# Nanobody design against pilus assembly protein CpaE

Target, pilus assembly protein CpaE: MISVELATALRAAGLVWHPQSGDRFVLTRGTFDGEVFTLSDMVVQAHEAASGAVLAFNGTTEWALDSTSADDALWLPREDQLRELLGGAFRTLIRQDERYVVRTALPGAPATEHGAADPAQAYGAALLELIRRATD

Starting nanobody (numbered sequentially, not by an antibody scheme): QLQLVESGGGLVQAGGSLRLSCTASGSSSAMGWFRQGPGKEREFVAYIDFSTGYQYYADSVKGRFTISRDNAKNTLYLQMNSLKSEDTAVYYCAAASGGISFFNVWGKGTRVTVSS

Modelled complex:
Amino acid sequence: MISVELATALRAAGLVWHPQSGDRFVLTRGTFDGEVFTLSDMVVQAHEAASGAVLAFNGTTEWALDSTSADDALWLPREDQLRELLGGAFRTLIRQDERYVVRTALPGAPATEHGAADPAQAYGAALLELIRRATD
Amino acid sequence: QLQLVESGGGLVQAGGSLRLSCTASGSSSAMGWFRQGPGKEREFVAYIDFSTGYQYYADSVKGRFTISRDNAKNTLYLQMNSLKSEDTAVYYCAAASGGISFFNVWGKGTRVTVSS
């Protein structure tokens, strides 16, 4: 899973979150320090009847986002979402010993590589570079 | 293609208010504000995802700044209240054009200076 630091850097670089069920996020304020939540349709309906957050559901923590609570949320894209965001720039994921190396290439540019112990971190680092290059 | 024009920047005393405007020449899936203070990296301020209507704020501006949109005028606003000297920066409007998941169109910026 990508780190909060990398997710913060991605947002600062211009990554946009369009929330959907199954998305993972952290809350940047309050007492939920570092805990990862999952966006859920079912939790949204339950929360409309009560004021407050639903914290847990069968061993996972699920939240309903509404207009009031969305301003505290930082998206943690999943590995599959990060790969999809790289799109046509994605080339390979290779495991080398205890690391994963993501290779990306834009048309007319040299390929670049980003390695990490977690494949989501490697994808996220590659995406960060891609976004930064697109904004010059 | 999509053009963004910011306005409303200026000089204001600490504790004061300003409203920034950003007029877009076309549609986008999200719009927001970023800023760059003297000698600092560009940082996120606030944005709206138009598909959900959800608004996102940096912790440093929460409760003081309000982002809003006038769909009829294709205009994004940033209402800045209780301004502090650390809010001094060039403020950039940004848009995610073409339904992509990152801001790919940027304005030229409007300067905000907060004096003590």

All structures and outcomes here were computed rather than measured, and real binding may differ.

## Binder side chains facing the target's Val16 to Pro19

Trial 1 made Ser29Leu in the binder's first hypervariable loop (CDR1), where the serine only grazed the target's His18. With this mutation, binding was expected to decrease sharply relative to the running best, at this point the starting design. The variant could not be placed reliably on the target. The leucine may have been too bulky for the loop, but so faint an original contact did little to explain the size of the loss.

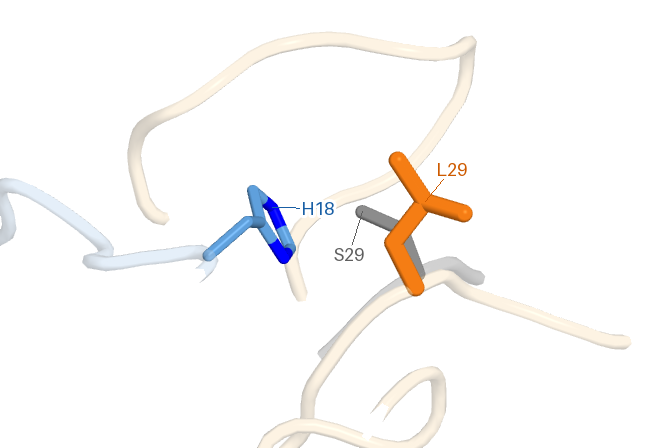
Ser29Leu beside the target's His18, with the old side chain in gray, the new one in orange and the target in blue. These views use one predicted model apiece and draw its polar contacts as dashes; some don't hold up in repeat predictions, and the text doesn't count them.

Trial 2 made Tyr47Asn at the start of the binder's CDR2. The tyrosine rested against the target's Val16 and hydrogen bonded to the backbone of its Trp17. For the binder carrying asparagine, the predicted association was disfavored relative to the running best. Asn47 held no steady contact with the target. Elsewhere, the binder's Ala30 left target Val16, and its Lys62 gained a hydrogen bond to target Thr28. Asparagine can form hydrogen bonds, but it was probably too short to reach the backbone, and it had no ring to cover the valine.

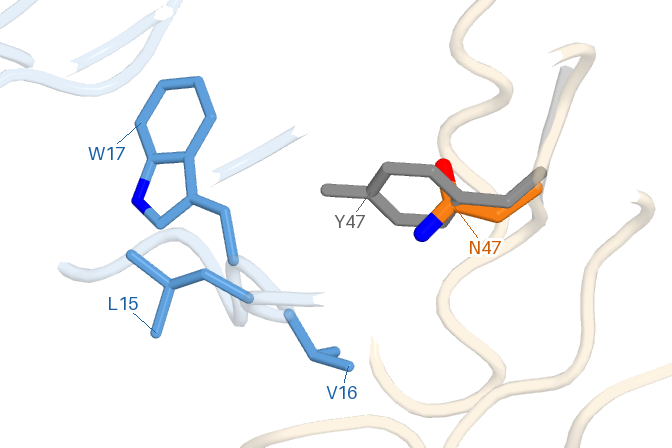
Tyr47Asn with the target's Leu15, Val16 and Trp17.

Trial 3 tried Tyr56Leu, on the binder strand leading out of CDR2, where the tyrosine lay against the target's Trp17 and Ala70. Binding dropped steeply, per the model, and no dependable complex emerged. Leucine kept the position hydrophobic, so the loss suggested that the target's tryptophan needed a broad, flat aromatic partner.

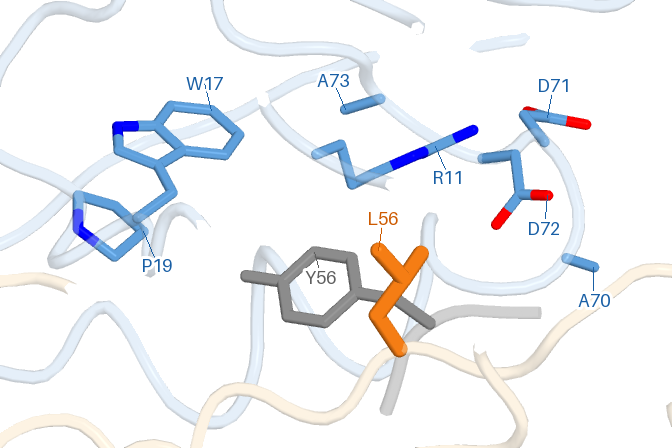
Tyr56Leu among target residues including Trp17, Pro19 and Ala70.

Trial 4 made Tyr47Ile, again replacing the binder ring that met the target's Val16 and the backbone of Trp17. The prediction put binding far below the running best, with no trustworthy placement of the binder. Isoleucine might seem a natural neighbor for valine, but it lacks both the reach and the hydroxyl of tyrosine. Together with the asparagine result, this suggested that neither polarity nor hydrophobicity alone was enough here.

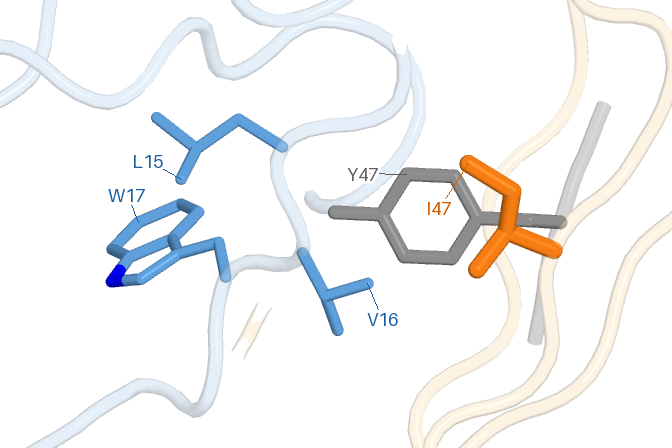
Tyr47Ile with the target's Leu15, Val16 and Trp17.

Trial 5 combined Tyr47Lys+Ser101Thr. The binder's Tyr47 contacted target Val16 and Trp17, while Ser101, in CDR3, formed a backbone-to-backbone hydrogen bond with that same valine. Once both mutations were in, binding was expected to decrease greatly, and the model settled on no clear complex. Lysine would have put a flexible, charged chain against a nonpolar residue, and threonine would have added a branch beside closely paired backbones. Either could have been responsible.

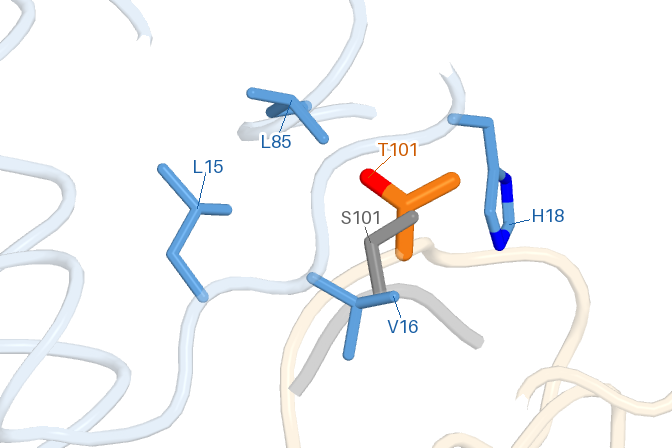
Ser101Thr, one mutation of the pair, with the target's Leu15, Val16, His18 and Leu85.

Trial 6 combined Thr52Val+Ser101Phe. The binder's Thr52, in CDR2, touched target Pro19, and its Ser101 paired with the backbone of target Val16. For this variant, the modelled association was strongly disfavored relative to the running best, and its contacts could not be read reliably. Valine is close to threonine in shape, whereas phenylalanine is far larger than serine. Crowding at position 101 was therefore a plausible cause, although the trial did not separate the two mutations.

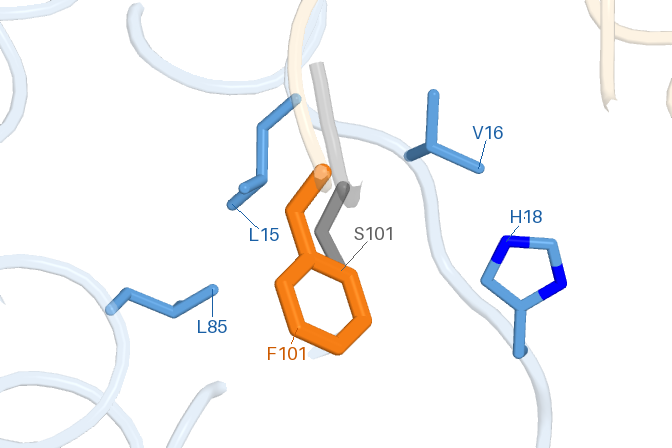
Ser101Phe, one mutation of the pair, with the target's Leu15, Val16, His18 and Leu85.

Trial 7 tried Ser29His+Tyr56Ile, changing the binder serine at the edge of target His18 and the tyrosine against target Trp17 and Ala70. Predicted binding fell a long way, leaving the binder's position uncertain. Both sites had already responded badly to leucine alone. A larger residue at 29 and the loss of the ring at 56 could each have contributed.

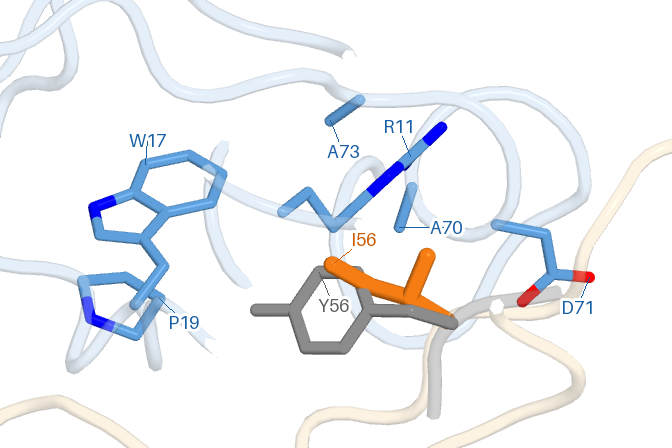
Tyr56Ile, one mutation of the pair, among target residues including Trp17, Pro19 and Ala70.

## The CDR3 phenylalanines

Trial 8 made Phe103Thr. This binder phenylalanine lay over the target's Gly14 and Val16, and its backbone hydrogen bonded to that of the glycine. The computed call was a large drop in binding, with no well-defined complex. Glycine has no side chain and leaves a stretch of backbone that a ring can cover closely. Threonine could in principle have kept the backbone hydrogen bond, so the missing ring was the likelier problem.

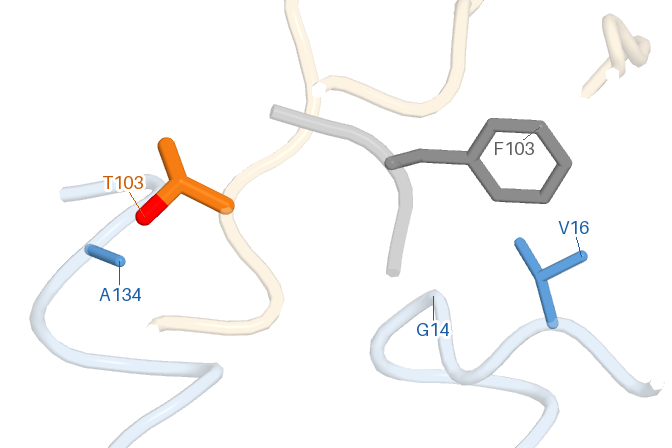
Phe103Thr, laid onto the earlier design's pose, with the target's Gly14, Val16 and Ala134.

Trial 9 made Phe102Met at the neighboring binder position, which leaned on Ile131 and Ala134 near the target's C terminus. With methionine there, binding was expected to decrease markedly relative to the running best. The model could not dock the variant convincingly. Methionine is hydrophobic and fairly large, but it is also flexible, so the rigid ring may have mattered for fitting this patch or for holding CDR3 in shape.

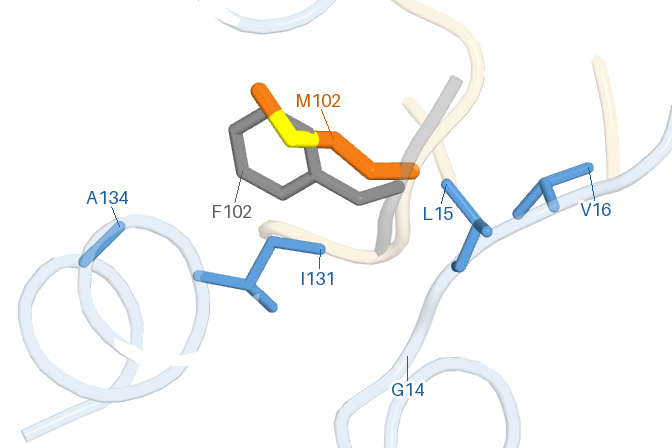
Phe102Met, laid onto the earlier design's pose, with target residues including Leu15, Ile131 and Ala134.

## Around the target's His18

Trial 10 combined Ala30Leu+Ser51Thr. The binder's Ala30 sat against target Val16, and its Ser51 only brushed target His18. For the binder carrying both, the predicted association was heavily disfavored, and no reliable arrangement was found. Both mutations enlarged small residues near the target, so lack of room was a possible cause, but neither could be blamed individually.

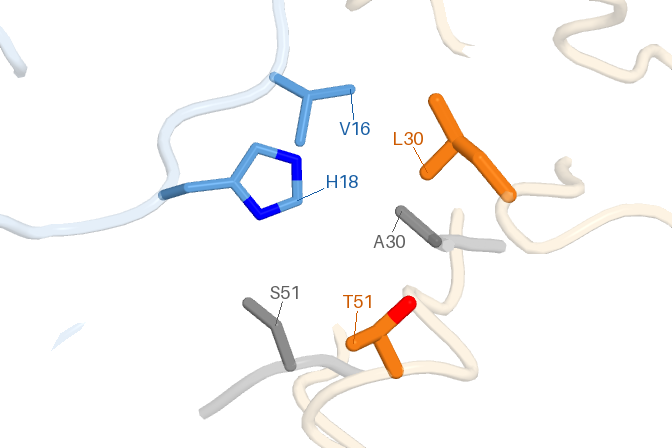
Ala30Leu+Ser51Thr with the target's Val16 and His18.

Trial 11 tried Ser29Asp+Asp49Ile. Both binder residues faced the target's His18: Ser29 made marginal contact, while Asp49, in CDR2, pressed against it and hydrogen bonded to it. Binding dropped, per the model. Asp29 remained at the fringe of the histidine, and Ile49 still lay against it but without the hydrogen bond. The binder's Ala30 also lost contact with target Val16. Depriving the histidine of a polar partner may have cost something, though the mutation at 29 could also have accounted for the result.

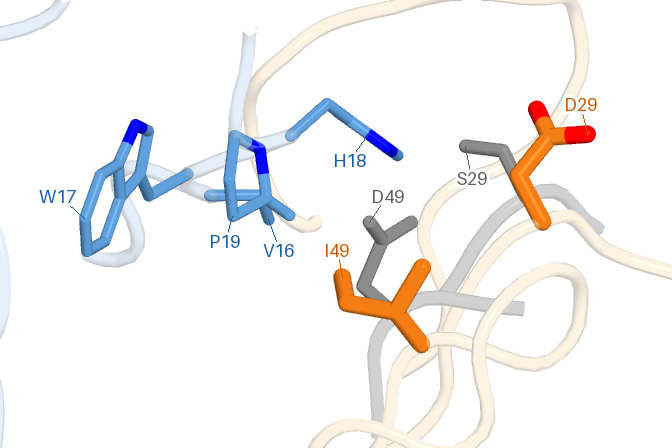
Ser29Asp+Asp49Ile with the target's Val16, Trp17, His18 and Pro19.

Trial 12 made Ser101Leu alone, at the binder residue whose backbone paired with that of target Val16. The predicted call was that binding went far down, with no credible placement on the target. A backbone hydrogen bond does not use the side chain, but it does require the two chains to approach closely. Leucine may have blocked that approach or reshaped the loop, which would also fit the earlier variants containing threonine and phenylalanine here.

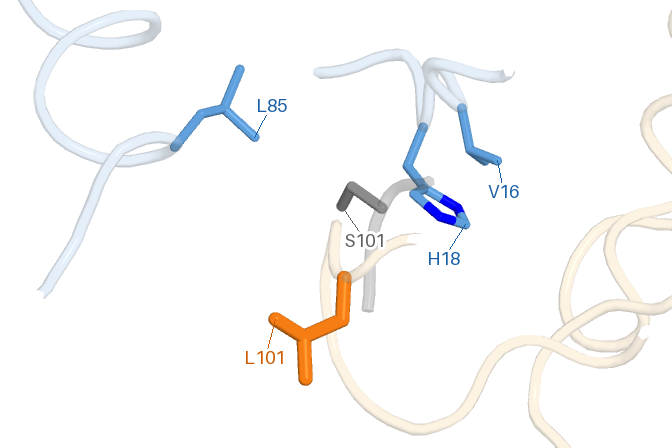
Ser101Leu with the target's Val16, His18 and Leu85.

Trial 13 combined Asp49Phe+Ser101Leu, replacing the binder's hydrogen bond partner for target His18 along with the serine paired to target Val16. Once these were introduced, binding was expected to decrease severely, and the geometry of the complex was unresolved. Ser101Leu had produced a large loss by itself, so the trial said little about phenylalanine at 49.

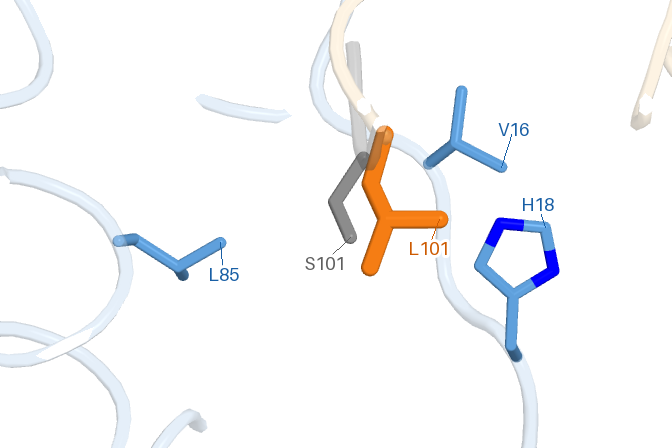
Ser101Leu in the double variant, laid onto the earlier design's pose, with the target's Val16, His18 and Leu85.

Trial 14 made Ser29Asp alone, at the binder serine that skimmed target His18. For this binder, the computed association was disfavored relative to the running best, still the starting design. Asp29 touched the histidine just as lightly, and the contact between binder Ala30 and target Val16 disappeared. An indirect effect on the shape of CDR1 was possible, but the contacts gave no firm explanation. The result did show that the loss in trial 11 could not simply be assigned to Asp49Ile.

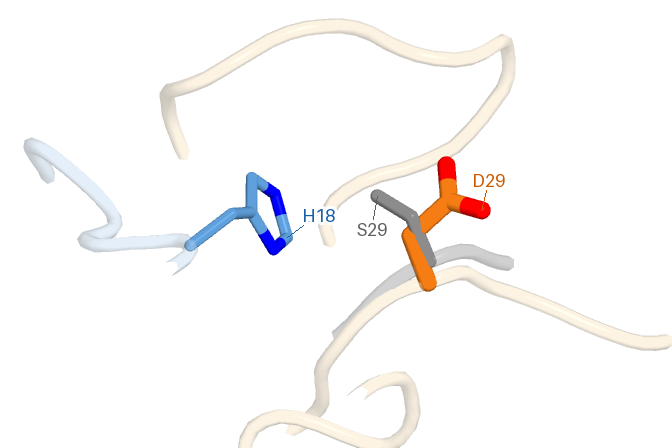
Ser29Asp beside the target's His18.

## CDR2 and its flanking strands, between the target's Pro19 and Asp71

Trial 15 tried Tyr54Ala. This binder tyrosine spread across the target's Pro19, Leu65, Asp66 and Ala70, and hydrogen bonded to the backbone of Leu65. Binding held about steady, per the model, and the mutation was not carried forward. Ala54 kept only a glancing contact with target Ala70. The contacts did not explain why so much could be removed at so little cost. A residue that touches a wide area does not necessarily hold the complex together.

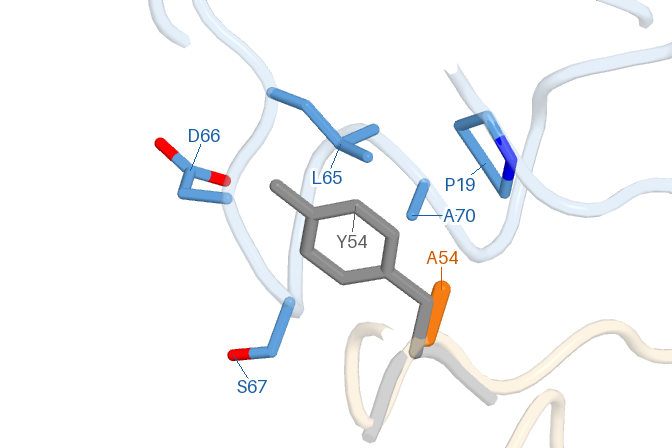
Tyr54Ala with the target's Pro19, Leu65, Asp66, Ser67 and Ala70.

Trial 16 combined Asp49Glu+Gln55Val. The binder's Asp49 lay against target His18 and hydrogen bonded to it, while its Gln55 scarcely reached target Ala70 and Asp71. The model's call was that binding went up, and this variant became the running best.

Glu49 kept both interactions with the histidine and also reached target Pro19. Val55 formed a backbone-to-backbone hydrogen bond with target Asp71. Elsewhere, the backbone of binder Ile100 gained a hydrogen bond to target His18, while binder Ala30 left target Val16, a contact that was evidently dispensable. Glutamate offers the same carboxylate on a longer arm, which may have suited the distance to the histidine. Valine favors an extended backbone and may have lined up its strand with the target. Neither mutation was tested alone, so the gain belonged to the pair.

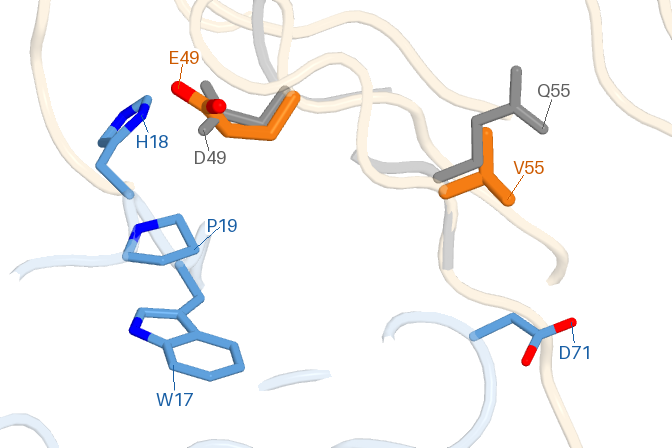
Asp49Glu+Gln55Val with the target's Trp17, His18, Pro19 and Asp71.

Trial 17 added Tyr47Trp+Thr52Arg to the new running best. The binder's Tyr47 still covered target Val16 and bonded to the backbone of Trp17, and its Thr52 touched target Pro19. With both mutations, binding was expected to decrease greatly, so neither was kept. The model gave no dependable binding mode. Tryptophan is aromatic but larger than tyrosine, and it places its hydrogen bond donor differently, while arginine brings length and charge next to a proline. Either could have spoiled the fit.

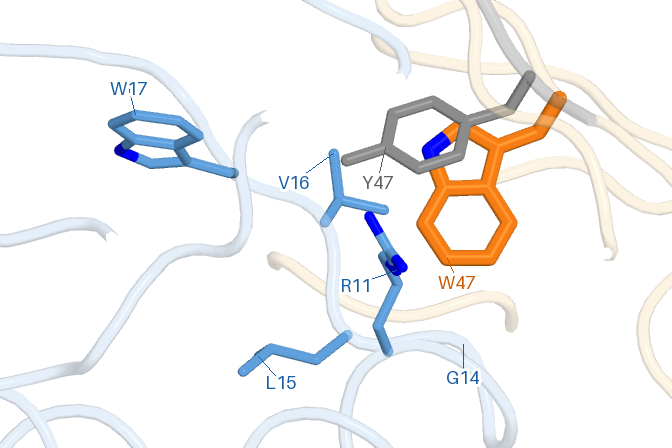
Tyr47Trp, one mutation of the pair, with target residues including Gly14, Val16 and Trp17.

Trial 18 made Tyr56Phe on the same running best, removing only the hydroxyl from the binder ring that lay against target Trp17 and Ala70. For the binder carrying phenylalanine, the predicted association was favored over the running best, and the mutation was kept. Phe56 stayed on the tryptophan but no longer rested on the alanine, and the binder's Asp59 gained a hydrogen bond to target Thr28. Alongside the leucine and isoleucine variants, this suggested that the ring was the useful part. Losing the hydroxyl may have let the surrounding strand settle more comfortably.

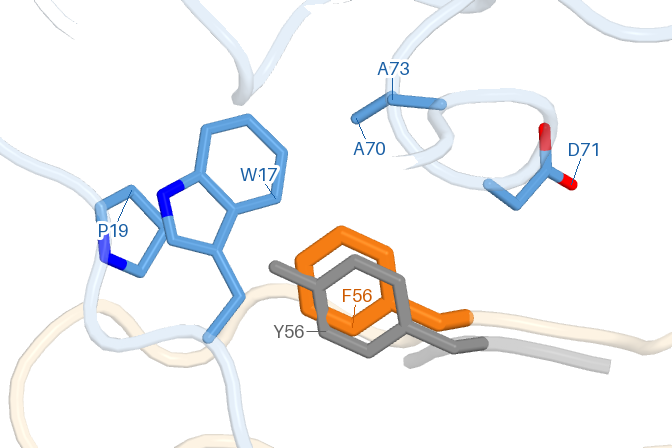
Tyr56Phe with the target's Trp17, Pro19, Ala70, Asp71 and Ala73.

## The interface as a whole

The best design overall carried Asp49Glu+Gln55Val+Tyr56Phe. It was predicted to bind far better than the starting nanobody, and its interface was modelled with confidence.

Final nanobody: QLQLVESGGGLVQAGGSLRLSCTASGSSSAMGWFRQGPGKEREFVAYIEFSTGYVFYADSVKGRFTISRDNAKNTLYLQMNSLKSEDTAVYYCAAASGGISFFNVWGKGTRVTVSS

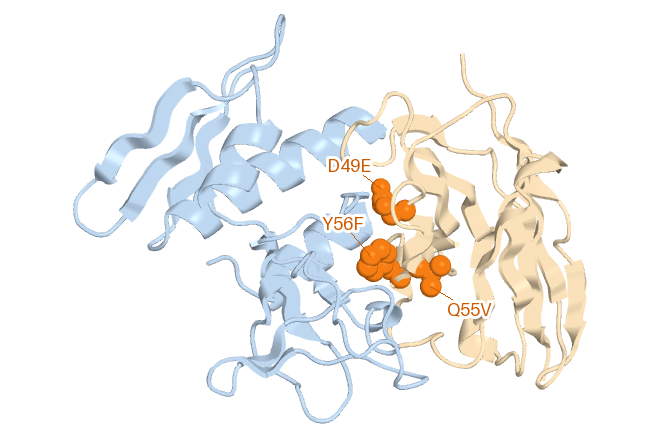
The final complex, with the target in pale blue, the binder in pale orange and the side chains of Asp49Glu+Gln55Val+Tyr56Phe as orange spheres.

The predictions favored a binder that gripped the target's loop from Gly14 to Pro19 with aromatic rings and hydrogen bonds to its backbone. On the binder, that meant tyrosine at 47 for target Val16 and the Trp17 backbone, phenylalanine at 56 against target Trp17, and phenylalanine at 103 over target Gly14 and Val16. A small serine at 101 suited the backbone pairing with the valine. Phenylalanine was also preferred to methionine at 102, although it was not among the final design's contacts.

Glutamate at 49, facing target His18, was favored together with valine at 55. Beside this core, the binder's Asp59 hydrogen bonded to target Thr28 and its Lys62 formed salt bridges with target Asp71 and Asp72, but neither binder position was mutated, so their importance was untested. Binder Tyr54 could be cut back to alanine with little predicted change.

The predictions argued against replacing the binder's rings at 47, 56, 102 or 103 with nonaromatic side chains, adding bulk at 101, or exchanging Ser29 for a larger or charged residue. They favored modest adjustments around CDR2 that preserved both the aromatic core and a polar partner for the target's His18.